Interviewer: The target is a YdhG-like domain-containing protein from Hyphomicrobiales, with this sequence: MTNPPIPAVVAEVLAQHAEPIRARLLQVRDLIFTVAAETEGVGPLTEALKWGEPAYLTEASKSGTTIRLGVATSAPGQCAVIFNCKTTLVETFRVHFAEDFTFEGNRALLVPITGEMSREPLALCLRAALTYHRRATGQPKAGLKISTGGRKQRA

The starting minibinder is: GPLSPDDEYVSDEFIVDVVRYKLRKVLRGRVSDEVFRNLLAEAKARVHSQAALDEVMRMEREWLAQ

Structure prediction before any mutation:
Amino acid sequence: MTNPPIPAVVAEVLAQHAEPIRARLLQVRDLIFTVAAETEGVGPLTEALKWGEPAYLTEASKSGTTIRLGVATSAPGQCAVIFNCKTTLVETFRVHFAEDFTFEGNRALLVPITGEMSREPLALCLRAALTYHRRATGQPKAGLKISTGGRKQRA
Amino acid sequence: GPLSPDDEYVSDEFIVDVVRYKLRKVLRGRVSDEVFRNLLAEAKARVHSQAALDEVMRMEREWLAQ
């Protein structure tokens, strides 16, 4: 892995978790850095503690909102990816990824500690958070036209 | 200038990513055609750039050609 070394204070918090929770949290951490590296405009992340939990901030670019890692309060066998509750991120993720994850209030997406991690939908959620403040660029779309055809139909 | 500090904007990139992810699901029978049709309609309405709209419409054509 080419990810940055874990800061000592973050490593200490992660070490307090038993397996397999610790391993899954490290997998999510790796994915956060992978997504950040693969996403234009995100730049380097600051890794620190916020409210005693590992937190990932786009301080340099200011492209996104903070992601934190923890454990579910409602489901002790699950890891939590925690988003700023002032955003609509969790509400949006619940609409689109209800079959992939469960959710805790408007604060967290819950990742099971058993089975394969749902890497692809999680990466989409992480990228949304890491680019939360980025503005659209490019040519505005033309107004929508009323279509008289082109939709797939099942009789 | 910049959007309001309390703007809860969802990017064109996210919308396109969700449509792409769900396209694979609908082609494998894991999402219903009706659900995907509704997602496409919402995506077309919400994207802001012509490039994002073009990509959503390309994915619609892929779905209809199956």

Designer: All the structures and binding effects we discuss are predicted by computer, and none is measured in a laboratory.

Interviewer: What does E13P do, in the binder's first helix?

Designer: Predicted affinity falls. The binder's E13 forms a salt bridge with the target's R134, whereas proline finds no lasting contact, and the binder shifts position. Losing the charge pair may be responsible, and proline can also disturb a helix. The starting design remains the template, the best so far and the one we build on.

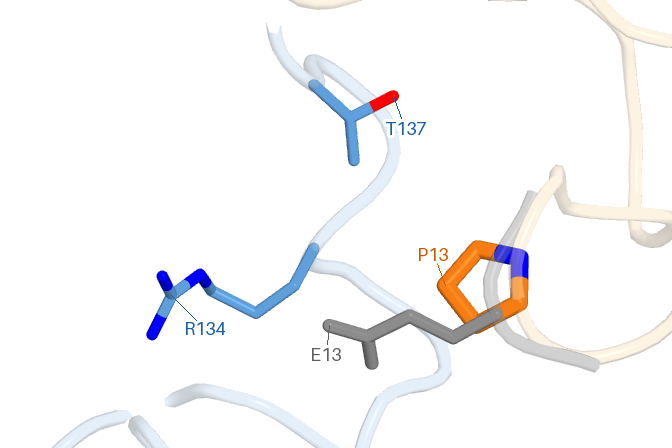
E13P is shown near target R134 and T137, with the old side chain in gray, the new one in orange and target residues in blue. Here and below, any dashes link polar atoms that lie close in one sampled model; some don't hold up in repeat predictions, and the text doesn't count them.

Interviewer: And glycine at the same position, E13G?

Designer: That is also predicted to impair binding. Glycine has no side chain to reach the target's R134. Both replacements remove the salt bridge, which suggests it is useful here, but both are also poor helix formers, so the two explanations can't be separated.

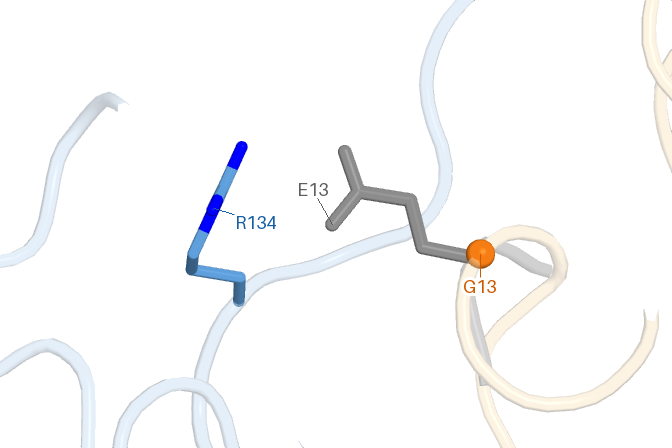
E13G is shown beside target R134.

Interviewer: What about L64Q, in the third helix?

Designer: The design ranks about the same. Neither leucine nor glutamine has a steady partner on the target, which may be why trading a greasy side chain for a polar one matters so little. The template keeps L64.

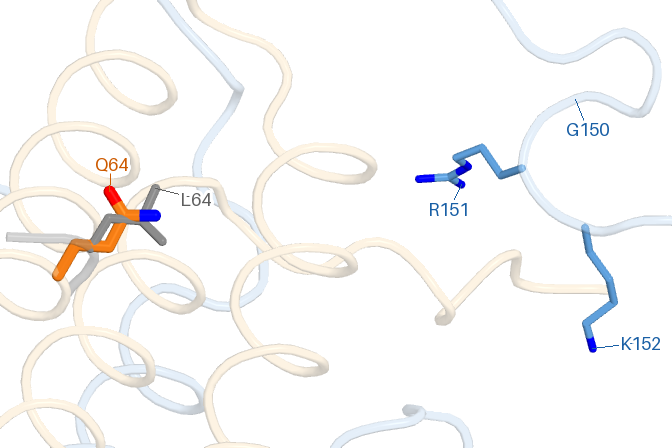
L64Q is shown with target G150, R151 and K152.

Interviewer: How does Y21L fare, in the first helix?

Designer: Predicted affinity falls sharply. The binder's Y21 nestles among the target's F97, D100, E120, P121 and L124, and hydrogen bonds to D100. With leucine, the model can't place the binder reliably. Leucine is hydrophobic too, but lacks the broad ring and the hydroxyl, a combination that probably suits this partly greasy, partly acidic patch.

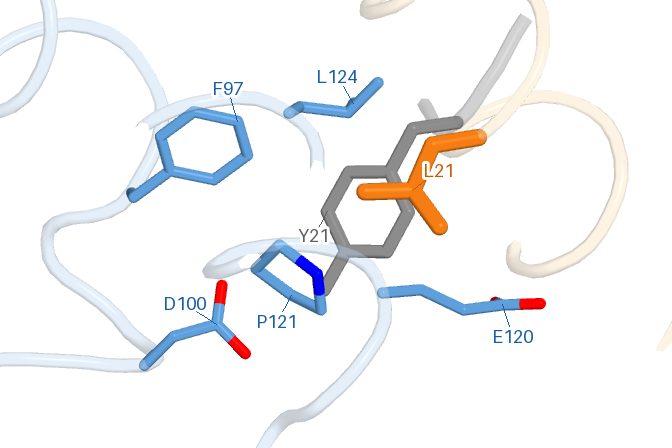
Y21L is shown among target F97, D100, E120, P121 and L124.

Interviewer: What happens with V10E, in the loop before that helix?

Designer: It ranks worse. Valine only grazes the target's T92, while glutamate rests against T92 and hydrogen bonds to H96. Those added contacts don't explain the decline. One possibility is that pulling a charged group partly out of water costs more than the hydrogen bond returns.

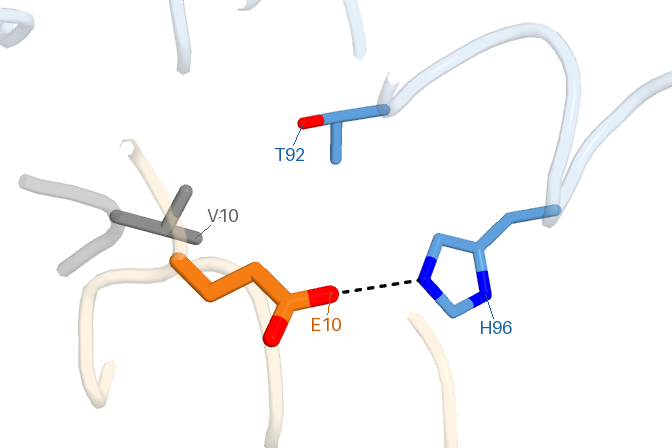
V10E is shown with target T92 and H96.

Interviewer: And D33Q, in the second helix?

Designer: Predicted binding is essentially unchanged. The binder sits somewhat differently, but neither aspartate nor glutamine holds on to the target, so the negative charge seems dispensable. The mutation isn't carried forward.

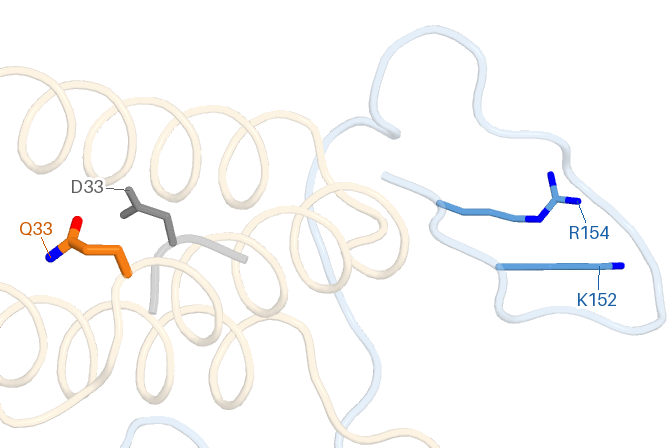
D33Q is shown with target K152 and R154.

Interviewer: What does L53M do, in the third helix?

Designer: That design is less likely to bind, by the model. The binder's L53 lies against the target's K141, whose long carbon stem can offer a hydrophobic surface. Methionine leaves the placement of the binder uncertain, so I can't describe its contacts. The branched, less flexible leucine may simply fit better.

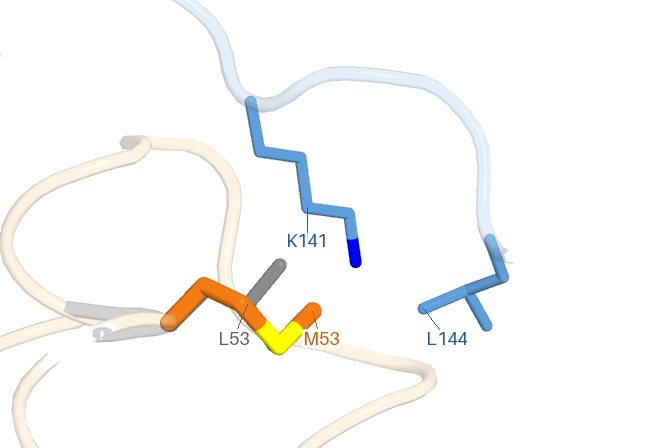
L53M is shown near target K141 and L144, with the variant laid onto the earlier design's pose.

Interviewer: What about H48K, in the loop between the second and third helices?

Designer: It is predicted to improve binding. Histidine makes a backbone-to-backbone hydrogen bond with the target's K141. Lysine preserves that bond and also leans on the target's L144. The benefit may come from its long carbon chain meeting the leucine, since no salt bridge appears. This design becomes the template.

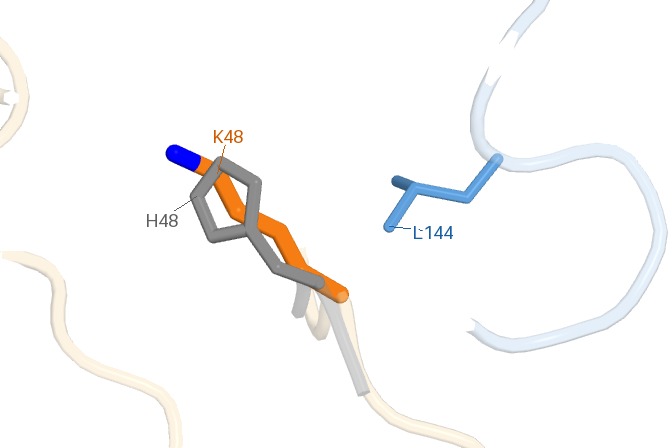
H48K is shown beside target L144.

Interviewer: How does K22R compare with that template, back in the first helix?

Designer: It ranks far worse. The binder's K22 hydrogen bonds to the backbone of the target's H96 and forms a salt bridge with E99. Arginine retains the hydrogen bond but loses the bridge. Although the charge is the same, its wider, flatter tip apparently can't serve both partners as lysine's compact amine does.

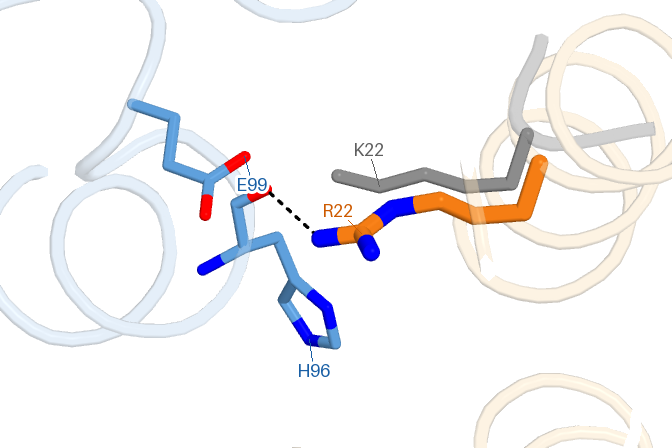
K22R is shown with target H96 and E99.

Interviewer: And Q50W, in the third helix?

Designer: The mutation is predicted to diminish binding. Glutamine touches the target's K141, hydrogen bonds to the backbone of A142 and pairs its own backbone with that of Q139. Tryptophan keeps the K141 contact and the backbone pairing, spreads onto Q139 and L144, and bonds to the backbone of P140 in place of A142. The binder's S49 also meets the target's G138. But the binder shifts, so accommodating the large ring may compromise the overall fit.

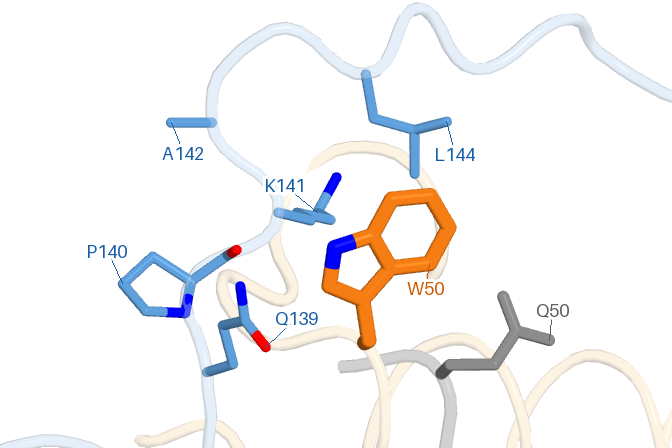
Q50W is shown with target Q139, P140, K141, A142 and L144.

Interviewer: What does E8L do, in the loop near the binder's N terminus?

Designer: Predicted affinity rises. Glutamate only brushes the target's Y132, whereas leucine settles against E91. Next door, the backbone of the binder's Y9 gains a hydrogen bond to the target's T88. An uncharged side chain probably lets the loop lie alongside acidic E91, where another glutamate would be repelled. E8L joins H48K in the template.

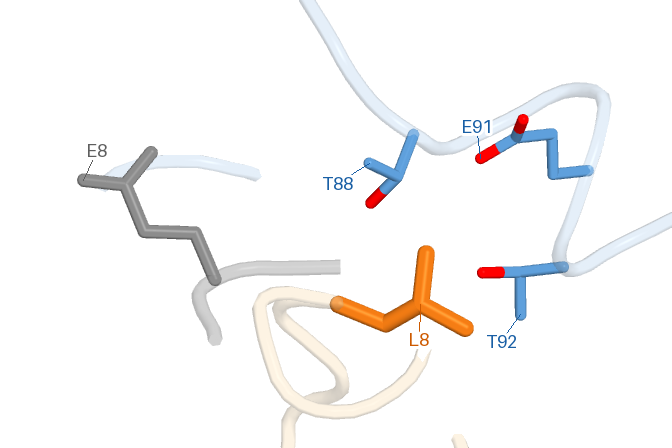
E8L is shown with target T88, E91 and T92, with the old binder laid onto the new pose.

Interviewer: What about R24K, in the first helix?

Designer: It is predicted to boost binding. Arginine and lysine each form a salt bridge with the target's E120, so the contacts don't reveal why lysine is preferred. The template now carries E8L, R24K and H48K.

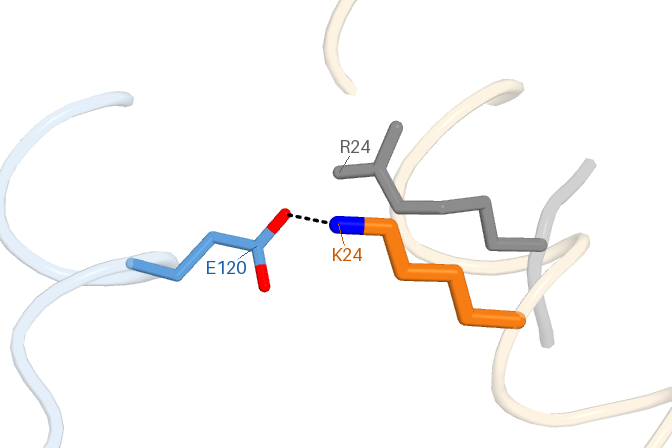
R24K is shown beside target E120.

Interviewer: What happens with L8E, which puts glutamate back in the loop?

Designer: Predicted affinity falls steeply. Leucine's contact with the target's E91 disappears, glutamate finds no stable partner, and the binder moves. The binder's Y9 also loses its backbone hydrogen bonds to the target's T88 and T92, along with its contact with L89. This supports the idea that position 8 helps seat its neighbor.

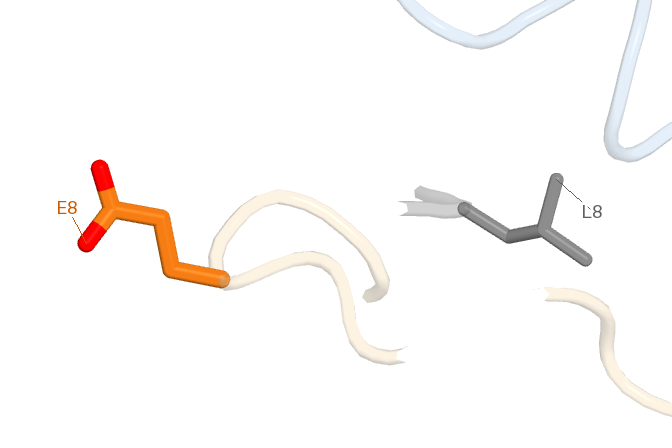
L8E is shown with the old binder laid onto the new pose and no target residue close enough to draw.

Interviewer: And the opposite charge, L8K?

Designer: That ranks worse than the template. Lysine gives up the target's E91 and just skims Y132, while the binder's Y9 again loses its backbone bonds to T88 and T92. If repulsion from E91 were the whole story, a positive charge might be expected to help. Both charges lose to leucine, which suggests that its nonpolar character matters. L8 stays.

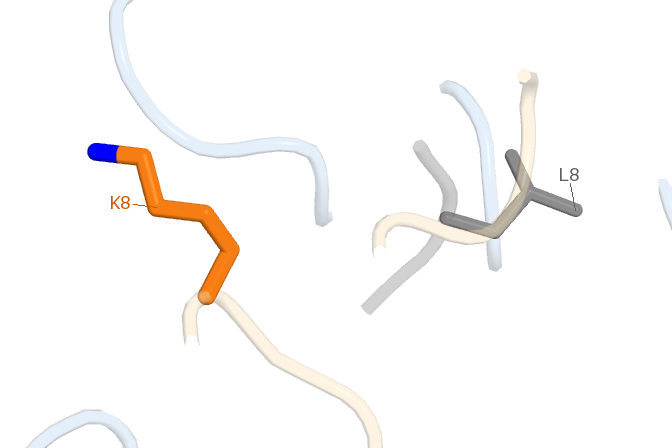
L8K is shown with the old binder laid onto the new pose, without any target residue near enough to include.

Interviewer: How does R30E fare, in the loop after the first helix?

Designer: Predicted affinity holds about level. Arginine has only a glancing contact with the target's E99, and glutamate has no persistent one. The binder's Y9 also stops resting against the target's T92, with no evident cost. Position 30 seems too peripheral for a charge reversal to matter, and the template keeps arginine.

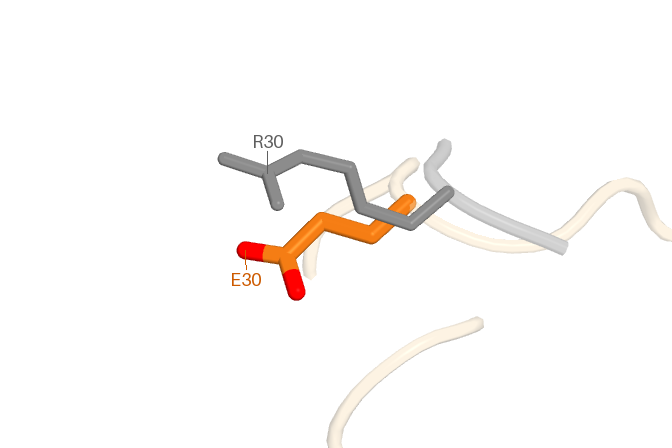
R30E is shown with no target residue close enough to draw.

Interviewer: And its neighbor in that loop, V31I?

Designer: The design is about as likely to bind, by the model. Valine makes no steady contact, and the slightly larger isoleucine only just reaches the target's E99. So faint a touch probably adds little, and V31 remains.

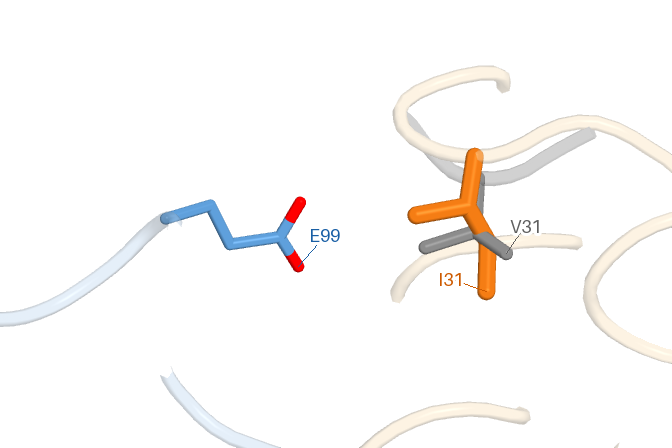
V31I is shown near target E99, with the old binder laid onto the new pose.

Interviewer: What does Y9N do, in the N-terminal loop?

Designer: It is predicted to impair binding severely. The binder's Y9 lies across the target's L89, T92, A128 and Y132, with its backbone hydrogen bonded to T88 and T92. Asparagine engages only Y132, touching it and bonding to its backbone. The binder shifts and its L8 leaves the target's E91, although its K48 picks up contact with L144 again. A small polar side chain presumably can't cover the largely hydrophobic surface that the ring does.

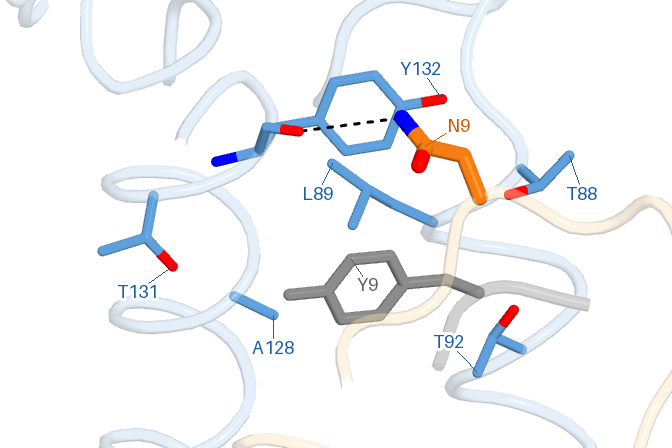
Y9N is shown among target T88, L89, T92, A128, T131 and Y132.

Interviewer: What about A41R, in the second helix?

Designer: The ranking hardly moves. Neither alanine nor the much longer arginine engages the target consistently, so the added charge seems to have no partner. The template keeps A41.

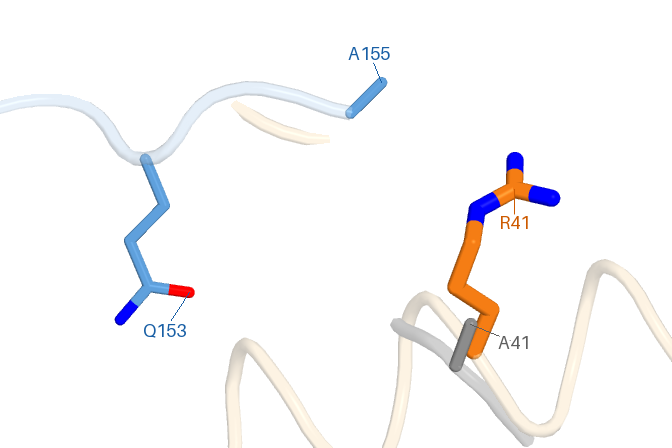
A41R is shown with target Q153 and A155.

Interviewer: And L64F, in the third helix?

Designer: Predicted binding stays about the same. Phenylalanine, like leucine and glutamine at this position, makes no lasting contact with the target, and the mutation isn't kept.

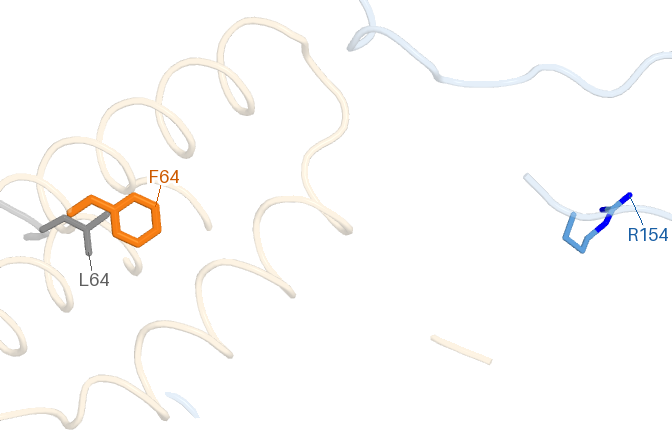
L64F is shown with target R154.

Interviewer: Which design is best overall?

Designer: The one carrying E8L, R24K and H48K. It ranks far better than the starting design, and its interface is predicted with confidence. Its sequence is: GPLSPDDLYVSDEFIVDVVRYKLKKVLRGRVSDEVFRNLLAEAKARVKSQAALDEVMRMEREWLAQ

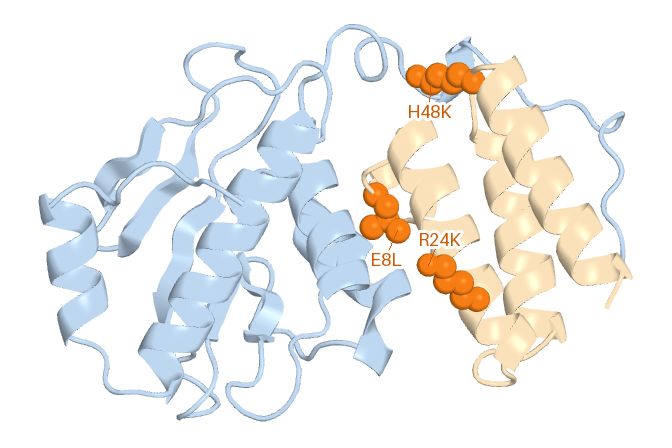
The whole final complex is shown with the target in pale blue, the binder in pale orange and the side chains that differ from the start as orange spheres.

Interviewer: So what does this target want from a binder?

Designer: The predictions favor aromatic side chains laid against the target's helices from the binder's first helix and the loop before it. The binder's Y9 covers the patch around the target's L89 and Y132, and Y21 sits by F97 and L124 while bonding to D100. The smaller replacement tried at each is predicted to weaken binding greatly. The binder's F14 meets the target's T92, F93, H96, F97 and A128, and V18 touches H96, though no mutation tests either.

Around those rings, the modelled interface pairs opposite charges: binder D17 with target R127, K22 with E99, K24 with E120 and K25 with D100. Lysine ranks above arginine at both 22 and 24. In the loop, the predictions favor leucine over either charge tried at 8. It joins the binder's L3 against the target's E91, while the backbones of binder D7 and Y9 bond to target T88.

Lysine is also favored over histidine at binder position 48, although that residue, like E13, Q50 and L53, isn't among the steady contacts of the final complex, so the roles of all four are less certain.

Interviewer: And what should a design avoid?

Designer: The predictions argue against shrinking the binder's Y9 or Y21, a charge at 8, glutamate at 10, proline or glycine at 13, arginine at 22, tryptophan at 50 and methionine at 53. The mutations tried at 30, 31, 33, 41 and 64 make little difference. What they favor is keeping the aromatic anchors, with a nonpolar residue at 8 and lysines facing the target's acidic side chains.